Engineer: The target is a knottin scorpion toxin-like domain-containing protein from Triticinae, possibly just one domain of it: MEGKTILLCLMVLVLLGHSTHARNCHTERAYSSPFVCLGKPCHTKCVKKWGKLFNHSSCKVRGFFKVSCECVVCDL

The starting design is an 85-residue minibinder: HNYSNLSDEEAEKLLSIIAGAMISKILAVDIIAERLGGKLSKEEVKKEKKKVAEKYLPELIRILRERDEDQEIEIIKYRLDKMIN

In silico complex, binder last:
């Protein structure tokens, strides 16, 4: 195969591989608290609710009196 | 003084009571300062808020460290900095 043809094939394979490795993730709020969100309980609730779709969890400040346990959920 | 034996639900309740008391008292400083009509300087307001934090924050940190919740310590410090400064 000519060098230009090989390079084009490699670029196409990279683009196709890039597309097939993309995962769709979104954030789901498990619960909120006015004062406290603990990482371990947040993780436990996210795993229980989302199972295999669970990616990771975190506590985020979302307002003056709102700390939220958020689950990042991804397709397989 | 041993907080590692609390359930997660009990720990969240205890921490919410302590953190809620701290936050409410810091906000009360702002309310009192406003009612005094500017008789407290910005530095006096910050000083009073820091006194409240010095009373409550060590116990919050102790509980959180015993339970390996170091990220929550940083969250509380971040929120506290925004409320004082």
């Amino acid at each position: 195969m000519e060098g230009k043809t090989i390079l084009l094939c490699l670029m196409v394979l990279v683009l196709l591989g890039h597309s097939t490795h993309a995962r769709n993730c979104h954030t789901e709020r498990a619960y909120s608290s006015p004062f406290v969100c603990l990482g371990k309980p947040c993780h436990t609730k996210c795993v229980k609710k989302w199972g295999k779709l669970f990616n990771h969890s975190s506590c985020k400040v979302r307002g003056f009196f709102k700390v939220s346990c958020e689950c990042v959920v991804c397709d397989l | 003084h041993n907080y590692s034996n609390l359930s997660d639900e009990e720990a969240e309740k205890l921490l919410s009571i302590i953190a809620g008391a701290m936050i409410s008292k810091i906000l009360a400083v702002d309310i009192i300062a406003e009612r005094l009509g500017g008789k407290l300087s910005k530095e006096e307001v910050k000083k009073e808020k820091k006194k409240v934090a010095e009373k409550y924050l060590p116990e919050l940190i102790r509980i959180l460290r015993e339970r390996d919740e170091d990220q929550e310590i940083e969250i509380i410090k971040y929120r506290l900095d925004k409320m004082i400064n």

Where do they meet?

Analyst: The site centers on the target's loop from Pro34 to Leu38, along with its Tyr31, Gly39 to Pro41, Cys59, Val61, Phe64, Phe65 and Val67. The binder engages it through helices 1 and 3, the end of helix 2 and the loop that follows. All structures and binding effects here are model predictions, and experiments could show otherwise.

Engineer: Trial 1 makes the binder swaps Glu12Arg, Gly20Ser and Leu27Ala. Is that affinity-enhancing, affinity-reducing or neutral?

Analyst: Affinity-reducing, by prediction, with no reliable bound arrangement. In helix 1, Glu12 hydrogen-bonds to target Tyr31 and rests against target Leu38 and Pro41, Gly20 grazes target Phe35, and Leu27 meets target Phe65. Charge reversal, crowding or lost hydrophobic contact could each contribute.

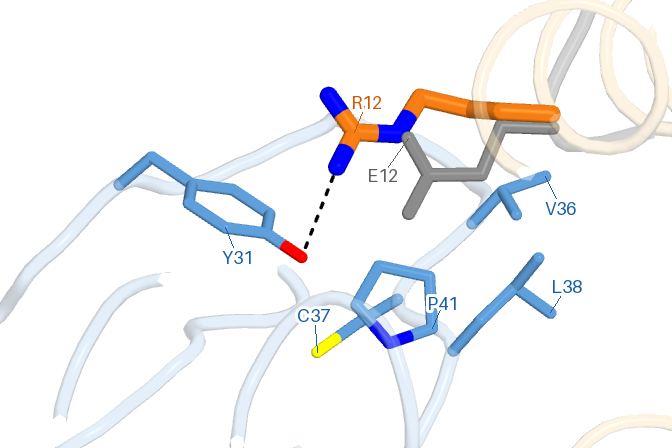
Glu12Arg, with the old side chain gray, the new one orange, and target residues including Tyr31, Leu38 and Pro41 blue. Dashes in these pictures mark polar contacts in a single prediction; the description keeps to bonds found in a majority of the models.

Engineer: Do Glu12Trp, Glu72Asp and Ile75Met strengthen binding in trial 2?

Analyst: No, predicted binding gets weaker. Besides replacing Glu12, this alters helix 3, where Glu72 lies against target Leu38 and Ile75 against target Cys59. The variant cannot be placed with confidence, and no single swap can be blamed.

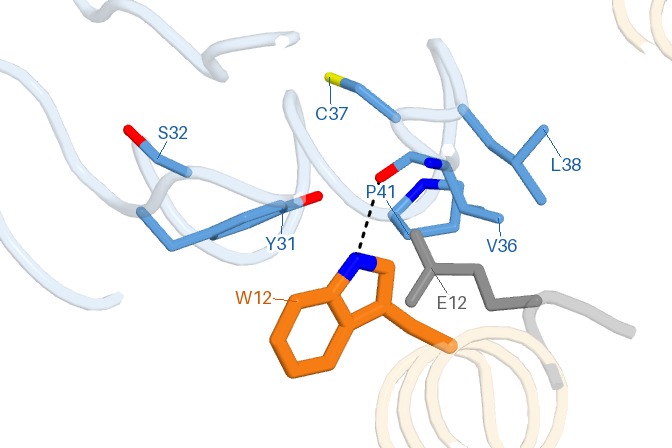
Glu12Trp beside target Tyr31, Leu38 and Pro41.

Engineer: Does trial 3, with Asp8His, Ala19Leu and Gly20Val, weaken binding?

Analyst: Yes, it is predicted to, and the docking becomes uncertain. Binder Asp8 contacts target Pro41, while Ala19 and Gly20 skim target Phe35. Larger side chains may crowd that ring, though the swap at position 8 could matter too.

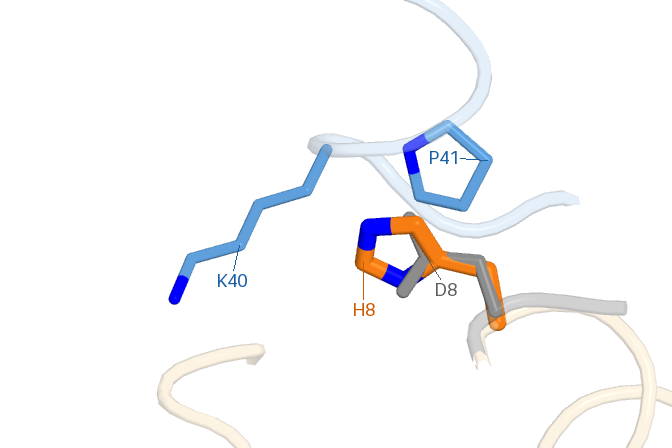
Asp8His beside target Lys40 and Pro41.

Engineer: How would you classify Leu15Phe in trial 4?

Analyst: As affinity-reducing in the model. Leu15, in helix 1, nestles against target Val36 and Leu38, whereas the variant finds no dependable fit. Phenylalanine is also hydrophobic, so its larger, flat shape is the likely problem.

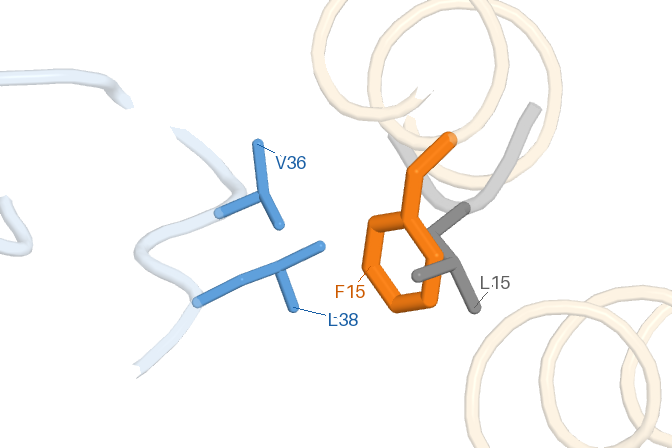
Leu15Phe with target Val36 and Leu38.

Engineer: Does Ile76Phe strengthen binding in trial 5?

Analyst: No, predicted binding stays about the same. Ile76, in helix 3, has no consistent target contact, and the new ring only brushes target Phe35 and Val36. Binder Glu72 takes over from Ile75 against target Cys59, while binder Arg79 loses its hydrogen bond to target Phe64 and its contact with target Val67. The start remains the best design so far.

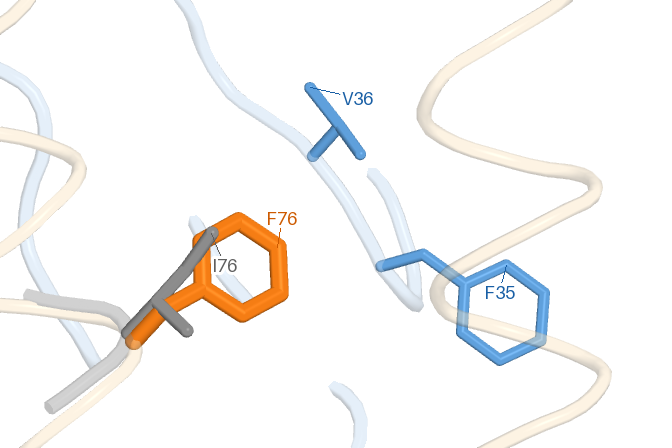
Ile76Phe with target Phe35 and Val36.

Engineer: Do Leu15Phe, Ser16Leu and Glu72His weaken binding in trial 6?

Analyst: Yes, according to the prediction, which offers no trustworthy complex. Leu15Phe is already unfavorable alone. Enlarging Ser16, which skims target Ser33, Phe35 and Val36, or putting histidine beside target Leu38 has no separable effect.

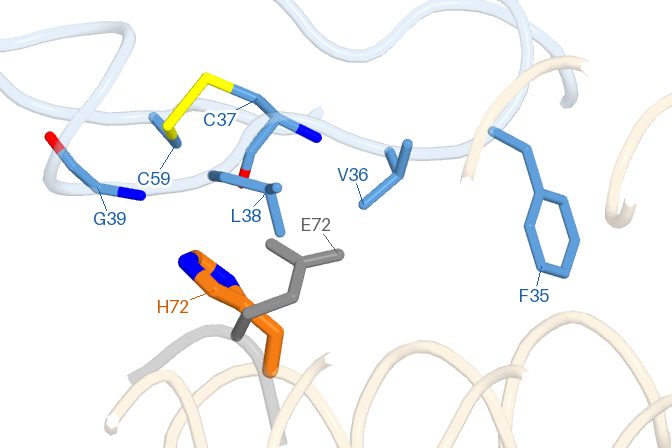
Glu72His near target Phe35, Leu38 and Cys59.

Engineer: How does Glu72Gln classify in trial 7?

Analyst: As affinity-enhancing, by prediction. Gln72 keeps the contact with target Leu38 and adds target Cys59. Glutamine has nearly glutamate's shape without the charge, so it probably costs less to bury against these nonpolar residues. This becomes the best design so far.

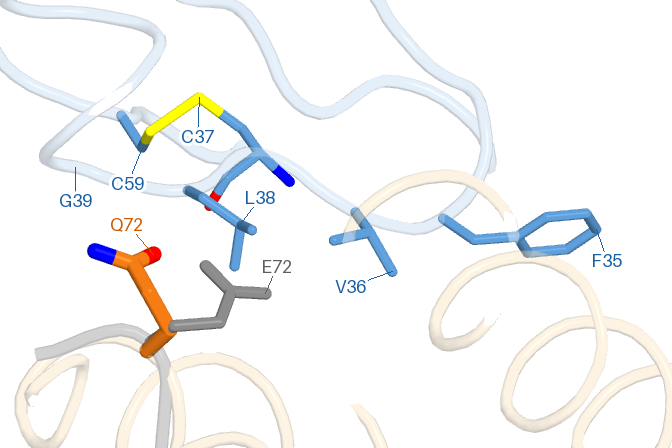
Glu72Gln near target Phe35, Leu38 and Cys59.

Engineer: Does Glu12Gly strengthen binding in trial 8?

Analyst: No, modelled binding gets weaker, and the binder's placement is unclear. Glycine has no side chain to hydrogen-bond with target Tyr31 or cover target Leu38, and it may also loosen helix 1.

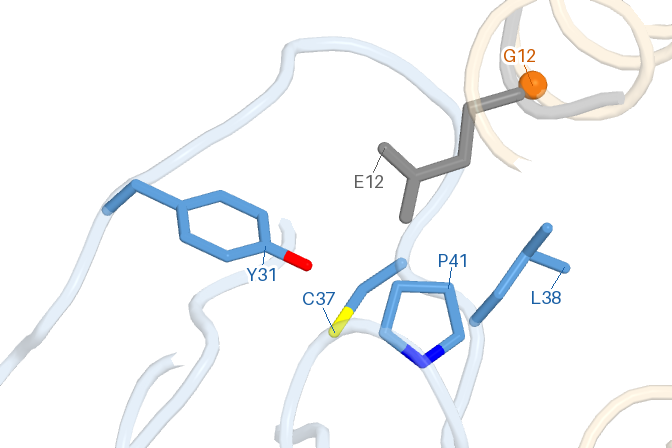
Glu12Gly beside target Tyr31, Leu38 and Pro41.

Engineer: Does Asp8Leu weaken binding in trial 9?

Analyst: Yes, the predicted loss is large, with no convincing bound structure. Asp8's contact with target Pro41 hardly explains so much. Its charge or polarity may matter, but that is an inference.

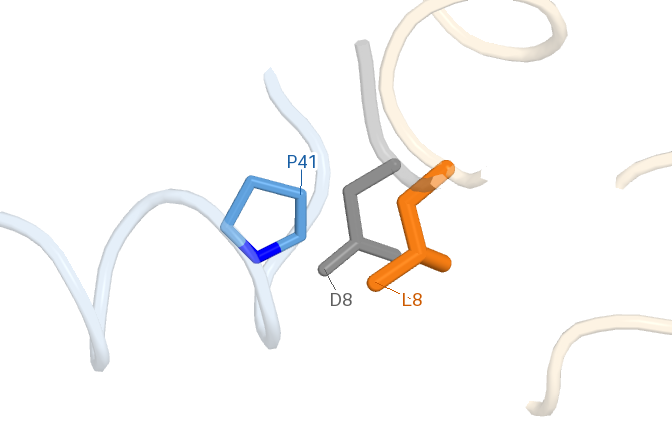
Asp8Leu next to target Pro41.

Engineer: Which class fits trial 10, Leu64Val with Asp68Thr?

Analyst: Strongly affinity-reducing in the model, leaving the docking unresolved. Leu64 in helix 2 only grazes target Leu38, as Asp68 in the following loop does target Lys40. Such light contacts don't account for it, though the beta-branched replacements might distort the binder's local backbone.

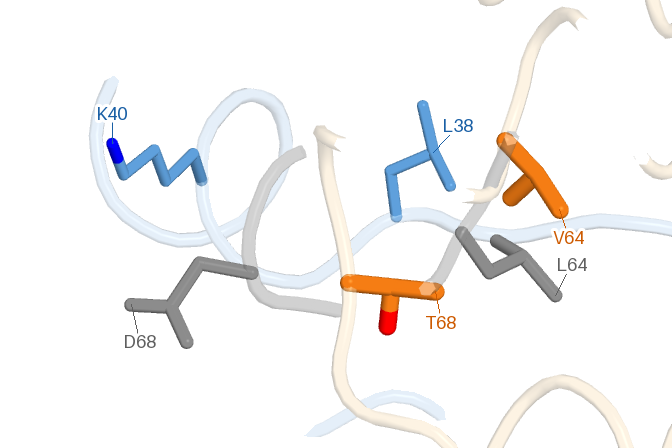
Leu64Val and Asp68Thr with target Leu38 and Lys40.

Engineer: Does Arg79Met strengthen binding in trial 11?

Analyst: Yes, it is predicted to. Arg79, in helix 3, hydrogen-bonds to the backbone of target Pro34, Phe35 and Phe64 and touches target Val61. Methionine instead lies against target Phe35. Binder Gln71 gains a hydrogen bond to the backbone of target Cys59, and Gln72 gains one to that of target Phe35, plus contact with target Val36. Some packing is lost, including Gln72 against target Cys59. A flexible, uncharged chain may suit this greasy patch better than arginine. Met79 joins Gln72 in the best design so far.

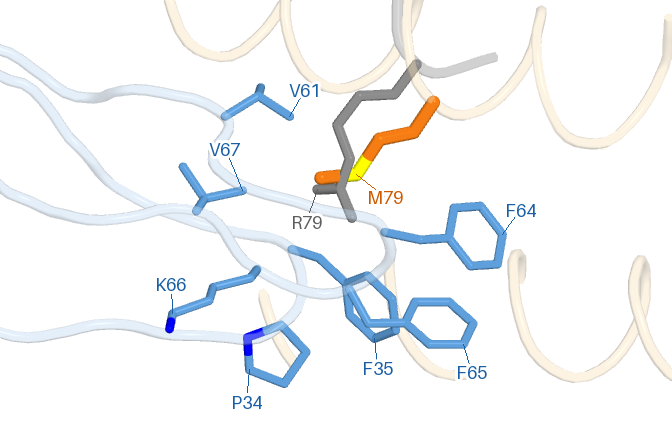
Arg79Met among target Pro34, Phe35, Val61 and Phe64.

Engineer: Does Ser16Thr weaken binding in trial 12?

Analyst: Yes, computed binding drops. Ser16 lightly touches target Val36, whereas threonine presses on target Phe35. Meanwhile, binder Glu12 loses a hydrogen bond it now makes to the backbone of target Leu38, so the added methyl may nudge helix 1 out of place.

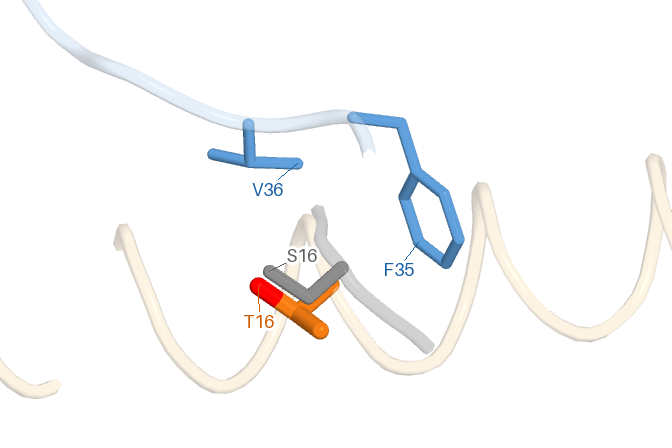
Ser16Thr with target Phe35 and Val36.

Engineer: How would you classify Glu12Trp alone, in trial 13?

Analyst: As sharply affinity-reducing, by prediction, with no settled binding mode. Glu12 hydrogen-bonds to target Tyr31 and the backbone of target Leu38. Tryptophan cannot accept hydrogen bonds as a carboxylate does, and may be too bulky.

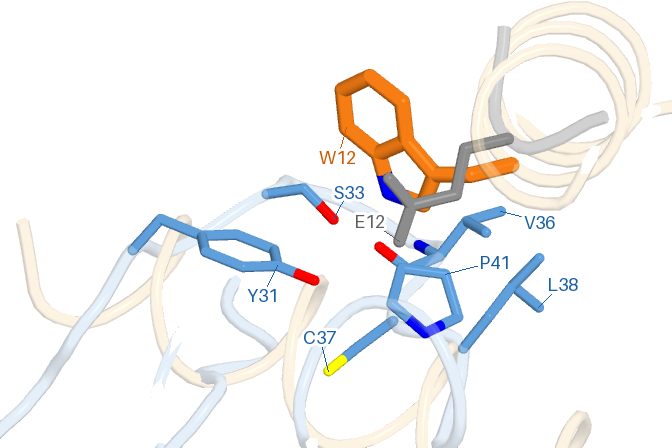
Glu12Trp laid onto the earlier design's pose, near target Tyr31, Leu38 and Pro41.

Engineer: Do Glu12Tyr, Leu15Val and Asp68Gly strengthen binding in trial 14?

Analyst: No, binding is expected to weaken. Tyr12 rests on target Val36 and Leu38 but lacks glutamate's hydrogen bonds. The shorter Val15 keeps target Val36 and loses Leu38, and Gly68 gives up a light touch on target Lys40. Any of these losses could contribute.

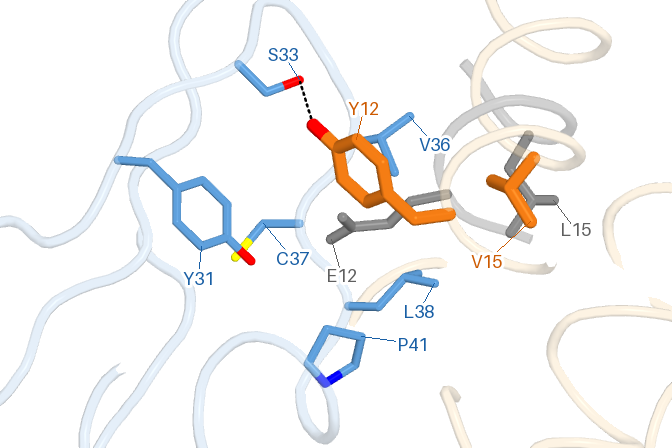
Glu12Tyr and Leu15Val near target Tyr31, Val36 and Leu38.

Engineer: Does Glu12Ile weaken binding in trial 15?

Analyst: Yes, severely in the prediction, and no credible complex emerges. Isoleucine cannot replace the hydrogen bonds to target Tyr31 and Leu38. With glycine and tryptophan also unfavorable alone, glutamate's polar chemistry seems to matter beyond its size.

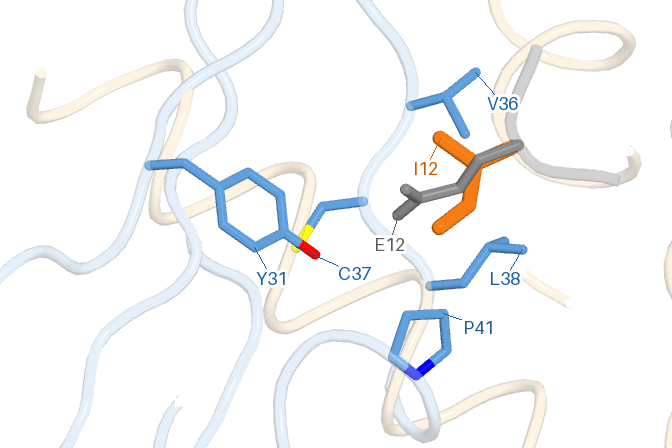
Glu12Ile laid onto the earlier design's pose, near target Tyr31, Leu38 and Pro41.

Engineer: Which class fits trial 16, with Gly20Val, Ile23Trp and Ile75Leu?

Analyst: Strongly affinity-reducing, as modelled, with the binder's position in doubt. Gly20 sits by target Phe35, Ile23 touches target Phe35 and Phe65, and Ile75 now meets target Val61 and Val67. Crowding around the rings is plausible, but the swaps cannot be separated.

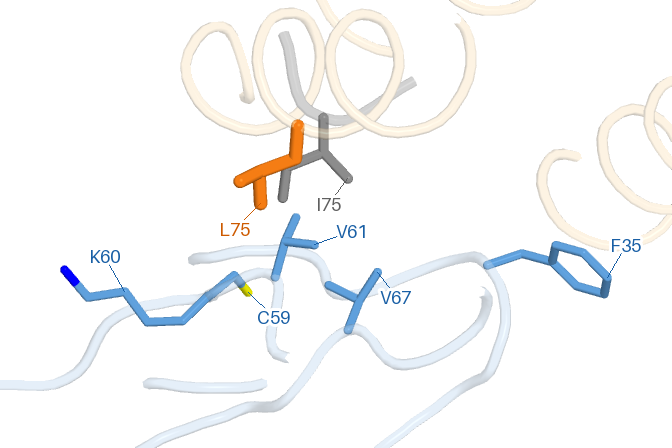
Ile75Leu among target Phe35, Cys59, Val61 and Val67.

Engineer: Do Ile23Phe, Arg67Ile and Ile76Phe strengthen binding in trial 17?

Analyst: Yes, predicted binding strengthens. Phe23 keeps contact with target Phe35 and Phe65. Ile67, ending helix 2, retains the hydrogen bond to target Lys40, which uses the binder's backbone. Phe76 settles against target Phe35 and Val36, where isoleucine has no lasting contact. Better aromatic packing may outweigh the hydrogen bonds lost from Glu12 to target Leu38 and from Gln71 to target Cys59. Still, Ile76Phe alone is neutral in the starting design, so no swap gets individual credit. All three enter the best design so far.

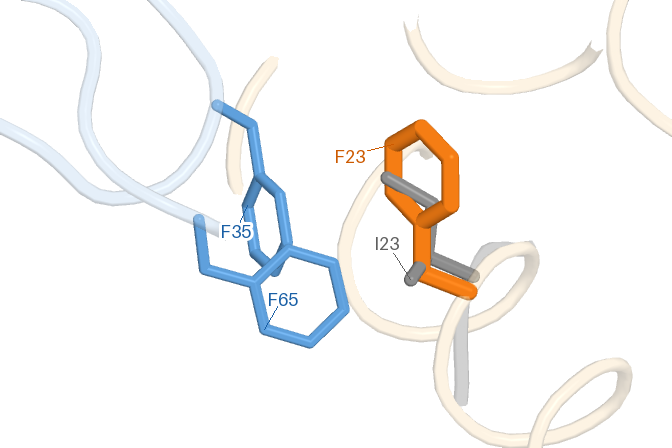
Ile23Phe with target Phe35 and Phe65.

Engineer: Do Leu27Ile and Asp70Pro weaken binding in trial 18?

Analyst: No, they are predicted to strengthen it, and both are kept. Binder position 27 touches target Phe65 before and after, and position 70 has no regular target contact either way, so contacts don't explain the gain. Proline might stabilize the start of helix 3.

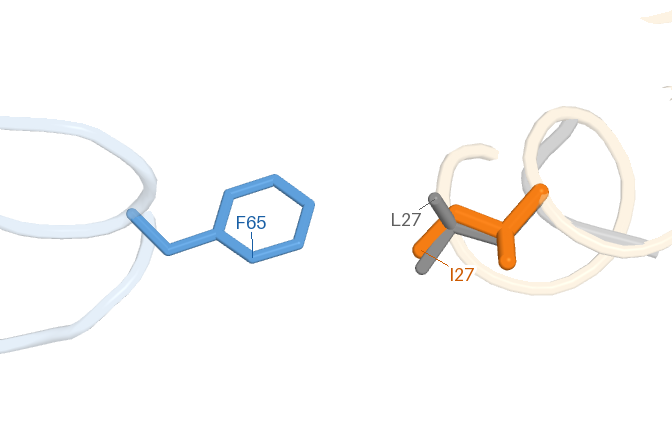
Leu27Ile next to target Phe65.

Engineer: Which design is best overall?

Analyst: The one from trial 18, carrying Ile23Phe, Leu27Ile, Arg67Ile, Asp70Pro, Glu72Gln, Ile76Phe and Arg79Met. It has a confidently modelled interface and is predicted to bind far better than the start: HNYSNLSDEEAEKLLSIIAGAMFSKIIAVDIIAERLGGKLSKEEVKKEKKKVAEKYLPELIRILREIDEPQQIEIFKYMLDKMIN

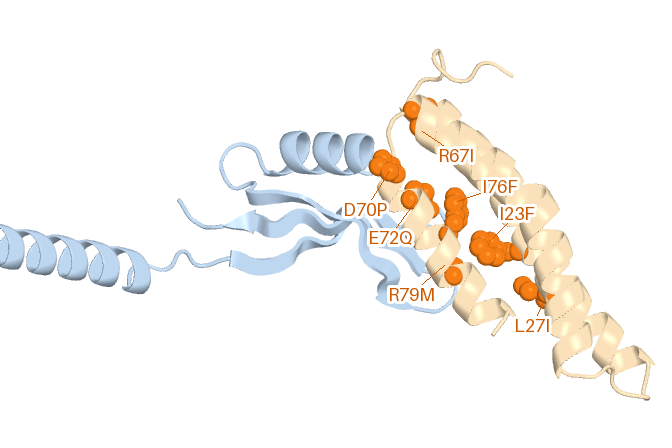
The whole final complex, with the target pale blue, the binder pale orange, and side chains that differ from the start as orange spheres.

Engineer: What does this target want from a binder?

Analyst: The predictions favor hydrophobic cover for target Phe35 and Phe65, supplied by binder Ala19, Phe23, Ile27, Phe76, Met79 and Met83. Binder Ile75 and Tyr78 extend it to target Val61, and Leu15 fits against target Val36 and Leu38.

They also favor specific polar groups. Neutral Gln72 hydrogen-bonds to the backbone of target Phe35 and Cys37, Glu69 to that of target Gly39 and Lys40, and the backbone of binder residue 67 to target Lys40. Asp8 and Glu12 are worth keeping beside target Pro41, although Glu12's hydrogen bonds do not persist in the final model.

The predictions argue against replacing Glu12, putting leucine at binder position 8, or enlarging positions 15 and 16, and they prefer uncharged side chains at 72 and 79. More tentatively, since the evidence comes from combined swaps, they favor leaving binder Gly20, Leu64 and Asp68 alone.